# Minibinder variants against a B-like cyclin

The target is a B-like cyclin from Mesangiospermae.

Target sequence: MKRFVRPHVEEFCFITDNTYTSMEVLKMETQVLNFFGFQIIAPTAKTFLRRFLRAAQASYRNPSYELKYLADYLAELTLVDYSFLKFLPSVIAASSVFLARWTLDRTNHPWSPTLEHYTSYKASDLKTTVLALQGLQLNTSGCPLNAVRMKYRQLKFKSVASLSSPKLLETLF

Starting binder: SKKKRKELKKKIKNLMKKVNDNVMELLKVSPSSKKGKEIKKEIIKLNIELDKAFIMLEIEIDNA

Predicted complex (target, then binder):
């Protein structure tokens, strides 16, 4: 029963303004993850992500597939974690690019002026979401996350699920 | 042209807001309800418009 670390049902009840009982929340959680995550939210977040990745790689002669796969992986992790429903799809996409760049290059600031301009988000706008997303990236527990992790451990995705990001510095935000 | 790029960036910003708002509204209803289905159709439409606007902006930047 407790092999997966999800937000407690009590925490989700708070997010939904305590309108629903614990059993109704669990039923809604299953419906949301199985229906919205793959039917609407995932395509919407991927639309933003595709465009933001283009901006992130605009100055590179050889676009990085590793960056693309890592950002895709990070965004897909959010689809199986109910606590991410409070974040806007565009914020999830921007934060996935931020954390992917931070994971791949700790010597440069992950949020460029080009990315800020193209997304309309400052690094400070993304702090809460990036920190939460790093929690998903570095937390190896939880059965629902294993399917996404196994997918992105494959060599065809550059095994990006095996990567870890450095400590997120306060000066990044 | 600079004017065209500025208009496209404003349009994209508005479309992003509409997509985000519609997703948050969809979460308030059953996805299989009549209202849920209407919101899904709107999100799909807005994503197409947003993708088109992004492509148009890339063309304007390449032509600059």
């Amino acid at each position: 029963m407790k092999r997966f670390v999800r937000p407690h049902v009590e925490e989700f009840c708070f997010i939904t303004d305590n309108t629903y009982t614990s059993m109704e929340v669990l039923k809604m959680e299953t419906q949301v993850l199985n229906f919205f995550g793959f039917q609407i939210i995932a395509p919407t977040a991927k639309t933003f992500l595709r465009r933001f990745l283009r901006a992130a790689q605009a100055s590179y002669r050889n676009p990085s597939y590793e960056l693309k796969y890592l950002a895709d992986y990070l965004a897909e992790l959010t689809l199986v974690d109910y606590s991410f429903l409070k974040f806007l799809p565009s914020v999830i996409a921007a934060s996935s690019v931020f954390l992917a760049r931070w994971t791949l290059d700790r010597t440069n600031h992950p949020w460029s002026p080009t990315l800020e301009h193209y997304t309309s988000y400052k690094a400070s706008d993304l702090k809460t979401t990036v920190l939460a997303l790093q929690g998903l990236q570095l937390n190896t527990s939880g059965c629902p996350l294993n399917a996404v992790r196994m997918k992105y451990r494959q060599l065809k995705f550059k095994s990006v699920a095996s990567l870890s990001s450095p400590k997120l510095l306060e000066t990044l935000f | 042209s600079k004017k065209k790029r500025k208009e496209l960036k404003k349009k994209i910003k508005n479309l992003m807001k509409k997509v985000n708002d519609n997703v948050m509204e969809l979460l308030k209803v059953s996805p299989s309800s009549k209202k849920g289905k209407e919101i899904k159709k709107e999100i799909i439409k807005l994503n197409i418009e947003l993708d088109k606007a992004f492509i148009m902006l890339e063309i304007e930047i390449d032509n600059a």

All structures and binding effects described here are computed rather than measured.

## M16R and D51I

Binder Met16 rests against target Phe48 and Phe52, while binder Asp51 forms salt bridges with target Arg50 and Arg51. On this prediction, swapping both would make binding weaker, so the starting binder remains the parent sequence. No reliable complex emerges. Plausibly, arginine suits the aromatic patch poorly, and isoleucine cannot pair with positive charges.

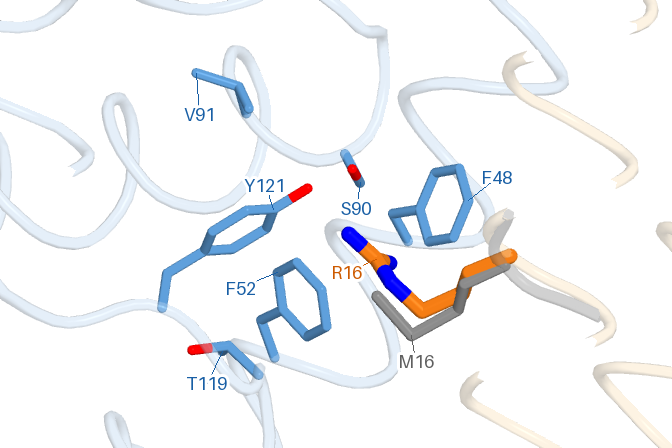
M16R overlaid on the parent pose near target Phe48 and Phe52, with the old side chain gray, the new one orange and target residues blue. Throughout, dashed lines are the polar contacts of just the one model drawn; some don't hold up in repeat predictions, and the text doesn't count them.

## V19S, N20I and L50I

Binder Val19 and Leu50 touch target Phe48; binder Asn20 meets target Leu88 and hydrogen-bonds to Ser90. Judged against the parent sequence, these swaps confer diminished predicted binding and are dropped. The variant's placement is uncertain, but isoleucine cannot replace asparagine's side-chain hydrogen bonds, and serine probably covers target Phe48 less well.

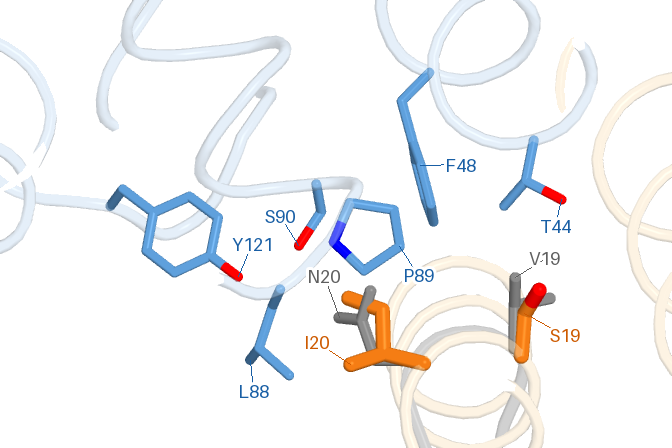
N20I and V19S overlaid on the parent pose, with target Phe48, Leu88 and Ser90.

## K9H, P31I and L50M

Binder Lys9 hydrogen-bonds to target His117, binder loop residue Pro31 lies against target Phe35 and Phe36, and binder Leu50 meets target Phe48. Modeled together, the swaps appear to impair binding, and the parent sequence stays. With no dependable pose, contacts cannot explain the loss.

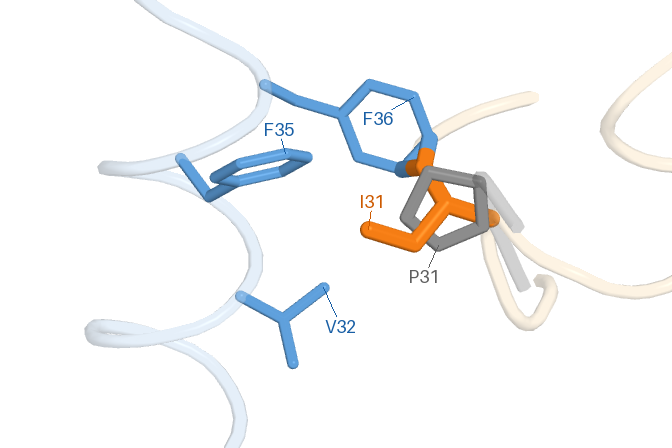
P31I beside target Val32, Phe35 and Phe36.

## L27V, I43L and L57Y

Binder Leu27 touches target Phe36 and Leu85, while binder Ile43 and Leu57 meet target Ile40 and Tyr118, respectively. The sequence containing these swaps is predicted to bind more loosely and is set aside. Its contacts are unresolved. The replacements remain largely hydrophobic, so altered shape may be the problem.

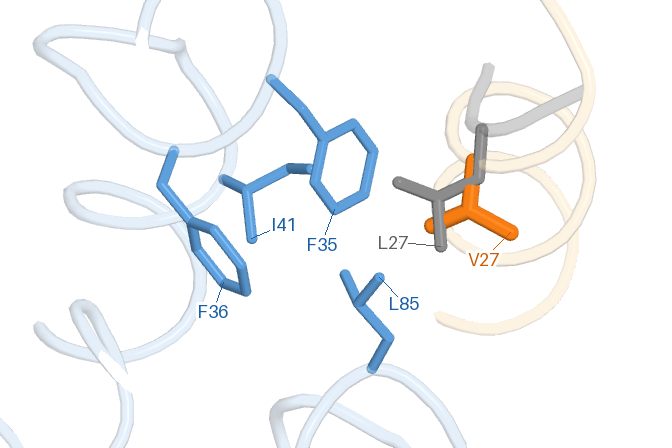
L27V with target Phe36, Ile41 and Leu85.

## L26F, K40L and I55L

Binder Leu26 contacts target Phe36 and Ile40, binder Lys40 also reaches target Ile40, and binder Ile55 grazes target Arg51. By this calculation, the step would weaken binding, so it is not kept. No clear arrangement results, though phenylalanine might crowd the space leucine fills.

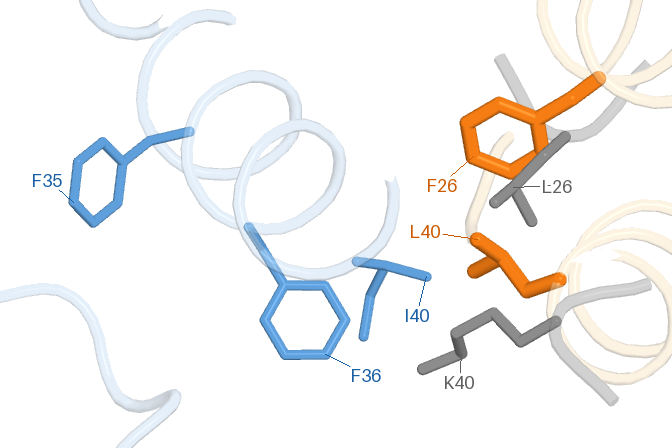
K40L and L26F near target Phe35, Phe36 and Ile40.

## K9R and E58R

On the binder's first helix, Lys9 touches and hydrogen-bonds to target His117; on its second, Glu58 lies against target Arg54. Compared with the parent sequence, this pair confers greatly improved predicted binding, and both swaps carry forward.

Binder Arg9 keeps the contact with target His117 and hydrogen-bonds to its backbone, while binder Arg58 settles against target Ala58 and Tyr118. Elsewhere, binder Lys13 gains target Ser120, binder Leu27 gains target Ile40 and Ile41, and binder Lys40 loses target Ile40. Arginine's reach and hydrogen-bond donors may help seat the helices, but this step isolates neither swap.

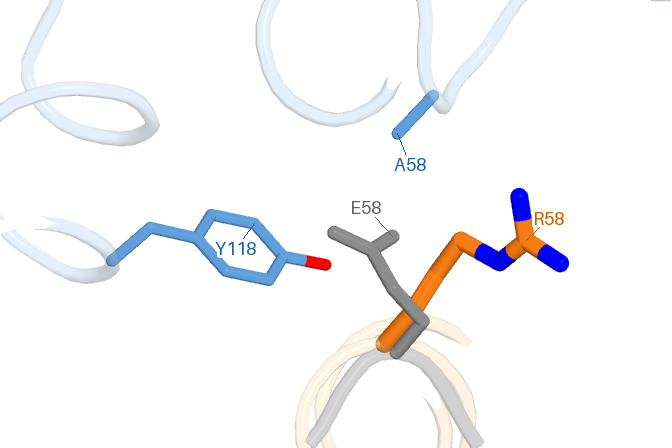
E58R with target Ala58 and Tyr118, the old binder overlaid on the new pose.

## R9Y and R58V

Binder Arg9 bonds to the backbone of target His117, and binder Arg58 touches target Ala58 and Tyr118. Replacing both appears to impair modeled binding severely, so the arginines stay. The variant cannot be placed reliably. Tyrosine may miss the backbone bond, and valine may be too short to reach the target.

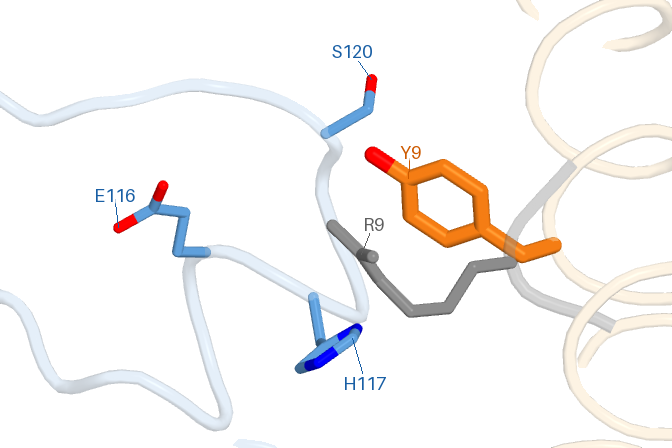
R9Y near target Glu116, His117 and Ser120.

## M16R, N20R and P31S

Binder Met16 sits among target Phe48, Phe52, Thr119 and Tyr121. Binder Asn20 bonds to target Ser90, and binder Pro31 brushes target Ile40. The sequence with these swaps is expected to bind far more loosely and is discarded.

The binder adopts a different pose, with its Ser31 against target Phe35 and neither new arginine holding a stable contact. The original site probably cannot accommodate such long, charged side chains.

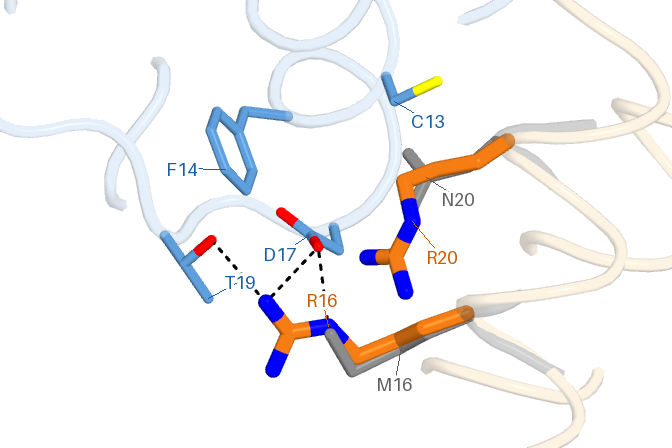
M16R and N20R with target Cys13, Phe14, Asp17 and Thr19, the old binder overlaid on the new pose.

## V19F and D51Q

Binder Val19 touches target Phe48, and binder Asp51 pairs with target Arg50 and Arg51. On this prediction, the swaps would make binding much weaker, and neither is retained. The geometry is uncertain, but phenylalanine may be too bulky, and glutamine, like isoleucine earlier, lacks the charge for salt bridges.

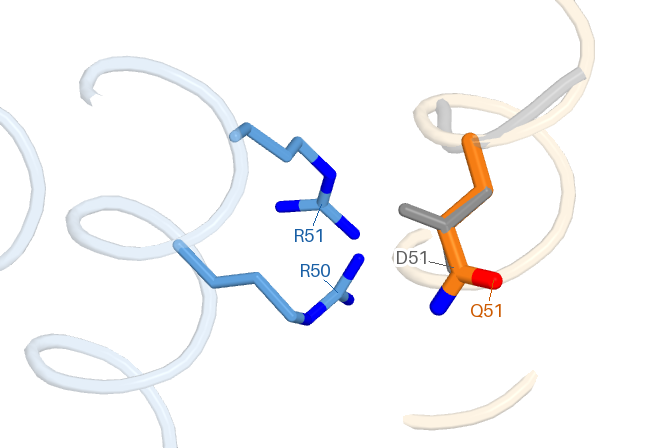
D51Q overlaid on the parent pose beside target Arg50 and Arg51.

## L50G and R58K

Binder Leu50 lies against target Phe48 and Arg51, and binder Arg58 against target Ala58 and Tyr118. Relative to the parent sequence, this step confers sharply diminished computed binding and is dropped. No trustworthy pose results. Glycine removes the hydrophobic side chain and may loosen the helix; lysine's share is unknown.

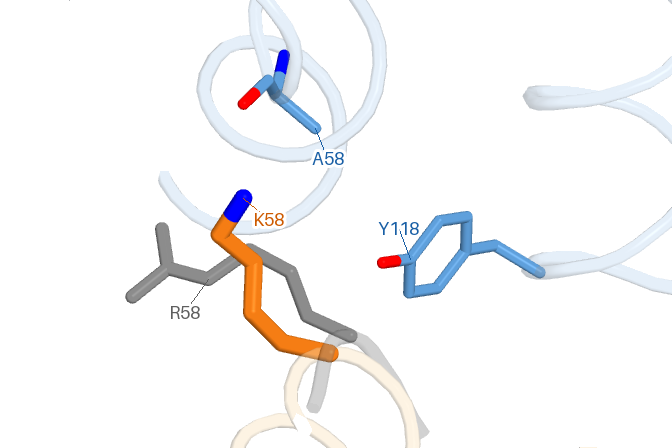
R58K overlaid on the parent pose near target Ala58 and Tyr118.

## L26N and F54V

Binder Leu26 meets target Ile40, while binder Phe54 spans target Arg51, Phe52 and Tyr118. The modeled pair appears to impair binding greatly, leaving the parent sequence in place. New contacts cannot be assigned, but both swaps remove nonpolar surface that probably helps cover the target.

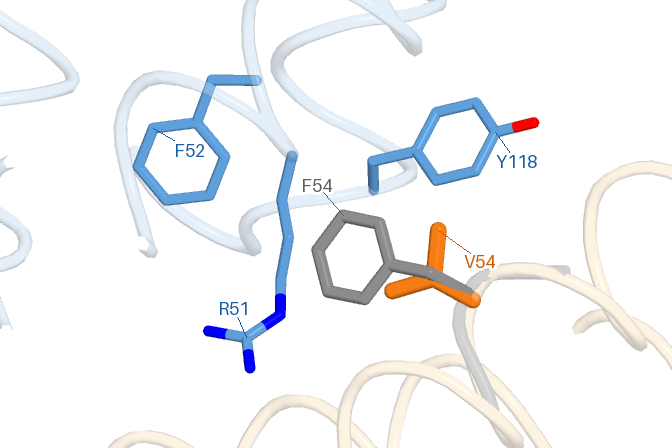
F54V overlaid on the parent pose with target Arg51, Phe52 and Tyr118.

## V23I, L27F and L57F

Binder Val23 touches target Ile41, Thr44 and Pro89; binder Leu27 touches target Gly37, Ile40 and Ile41; binder Leu57 touches target Tyr118. The resulting sequence is predicted to bind much more loosely and is not adopted. Its position is unresolved. Every swap adds bulk, suggesting limited room at one or more of these sites.

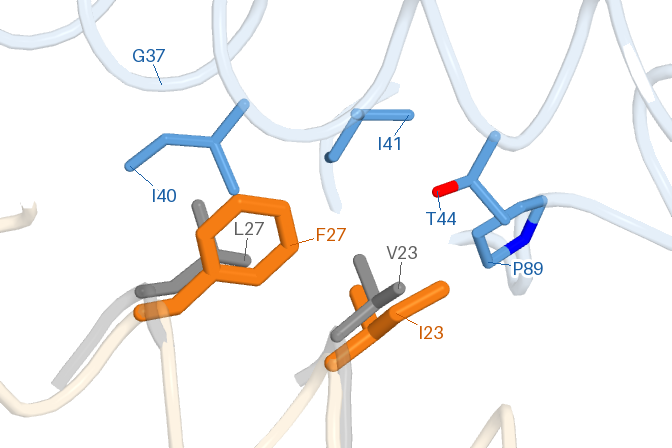
L27F and V23I overlaid on the parent pose near target Gly37, Ile40, Ile41 and Pro89.

## R5I, K40R and R58E

Binder Arg5 and Lys40 have no lasting target contact, while binder Arg58 rests on target Ala58 and Tyr118. As computed, these swaps would make binding stronger, and the variant becomes the parent sequence.

The restored binder Glu58 forms a salt bridge with target Arg54. Binder Ile5 only skims target His117, and binder Arg40 finds no consistent partner. The charge pairing may explain the gain, although the swaps are not tested separately.

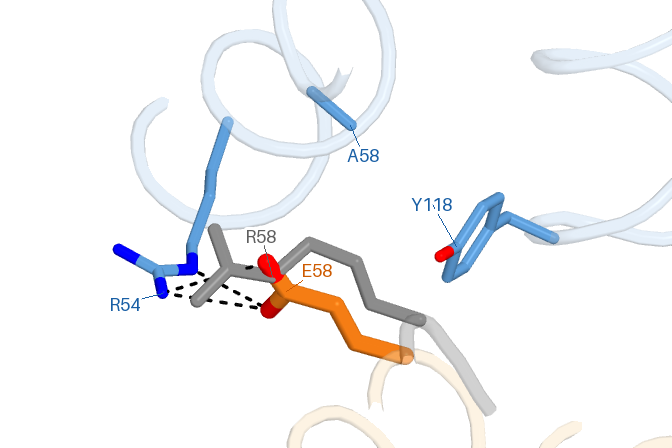
R58E with target Arg54, Ala58 and Tyr118.

## M16L, V23L and E58W

Binder Met16 contacts target Phe48, Phe52 and Tyr121, binder Val23 meets target Ile41, Thr44 and Pro89, and binder Glu58 pairs with target Arg54. Judged against the parent sequence, the swaps confer greatly diminished predicted binding and are dropped. No convincing complex forms. Tryptophan cannot keep the salt bridge, and the leucines may fit poorly despite being hydrophobic.

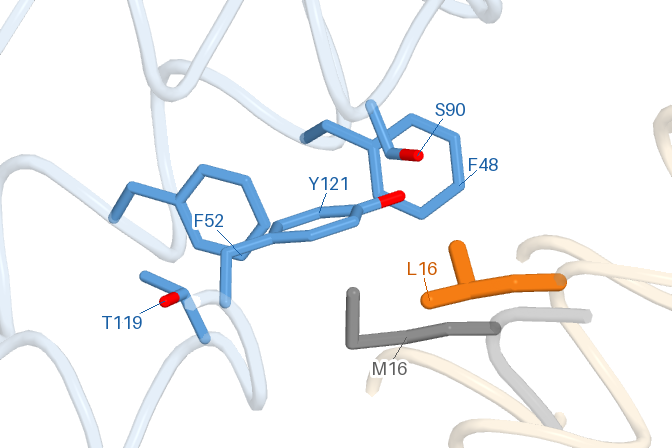
M16L among target Phe48, Phe52 and Tyr121.

## S30K and F54M

Binder loop residue Ser30 has no regular target partner, while binder Phe54 touches target Arg51, Phe52 and Tyr118. In the model, this step appears to impair binding heavily, so it is not carried forward.

Binder Met54 keeps target Arg51 and Tyr118 but loses Phe52, and binder Lys30 grazes target Thr19. Binder Arg9 gains a hydrogen bond to target His117, while binder Lys13 and Leu27 lose target Ser120 and Gly37, respectively. Lost aromatic packing is a likely contributor.

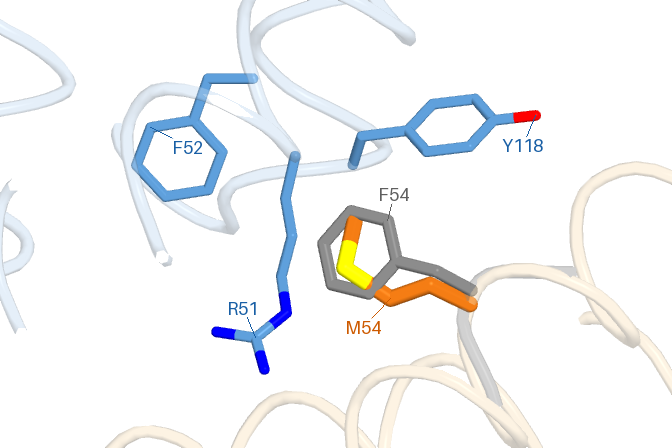
F54M beside target Arg51, Phe52 and Tyr118.

## N20V and F54L

Binder Asn20 touches target Leu88 and hydrogen-bonds to the backbone and side chain of target Ser90. Binder Phe54 lies against target Arg51, Phe52 and Tyr118. The sequence containing both swaps is predicted to bind far more loosely, and the parent sequence stands. Its pose is uncertain, but losing the amide's hydrogen bonds and the aromatic ring could each matter.

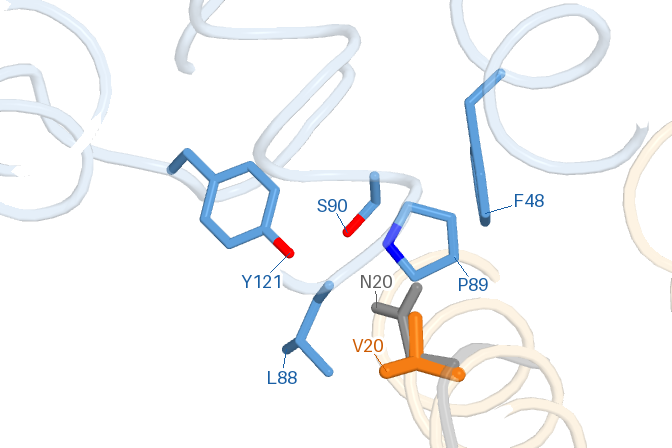
N20V overlaid on the parent pose near target Leu88, Pro89 and Ser90.

## R5I, K9R and K40R combined

The best design overall is: SKKKIKELRKKIKNLMKKVNDNVMELLKVSPSSKKGKEIRKEIIKLNIELDKAFIMLEIEIDNA

It has a confidently modeled interface and far better predicted binding than the start. Binder position 58 is glutamate again, so the net gain belongs to R5I, K9R and K40R together. Of these residues, only Arg9 holds a steady target contact, making it the likeliest contributor.

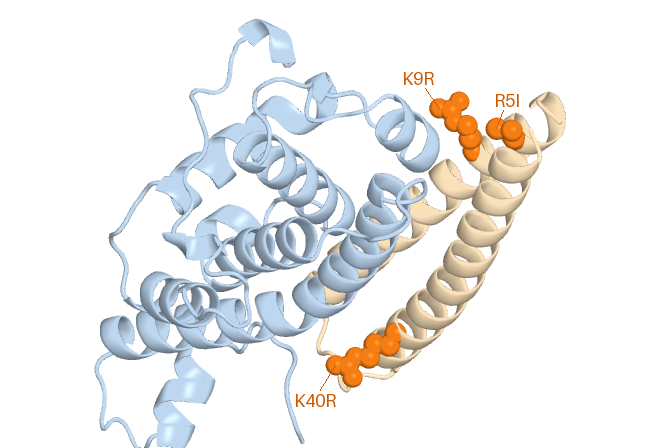
The final complex, with the target pale blue, the binder pale orange and the R5I, K9R and K40R side chains as orange spheres.

## What the predictions favor

Because the swaps come in groups, preferences at single positions are inferences. The predictions favor a closely fitted hydrophobic center, with binder Met16, Val19, Leu50 and Phe54 covering the patch around target Phe48 and Phe52. Binder Val23, Leu26 and Leu27 extend it toward target Ile40 and Ile41, and binder Leu57 and Ile61 cover target Tyr118.

Around this center, the favored binder has matched polar groups: arginine at 9 for the backbone of target His117, asparagine at 20 for target Ser90, aspartate at 51 for target Arg50 and Arg51, and glutamate at 58 for target Arg54, though arginine is also accommodated at 58.

The predictions argue against putting charge into the aromatic patch, removing the polar partners at binder positions 20 and 51, or replacing the ring at 54. Even modest changes in the size or branching of the hydrophobic contact residues occur only in variants with weaker predicted binding.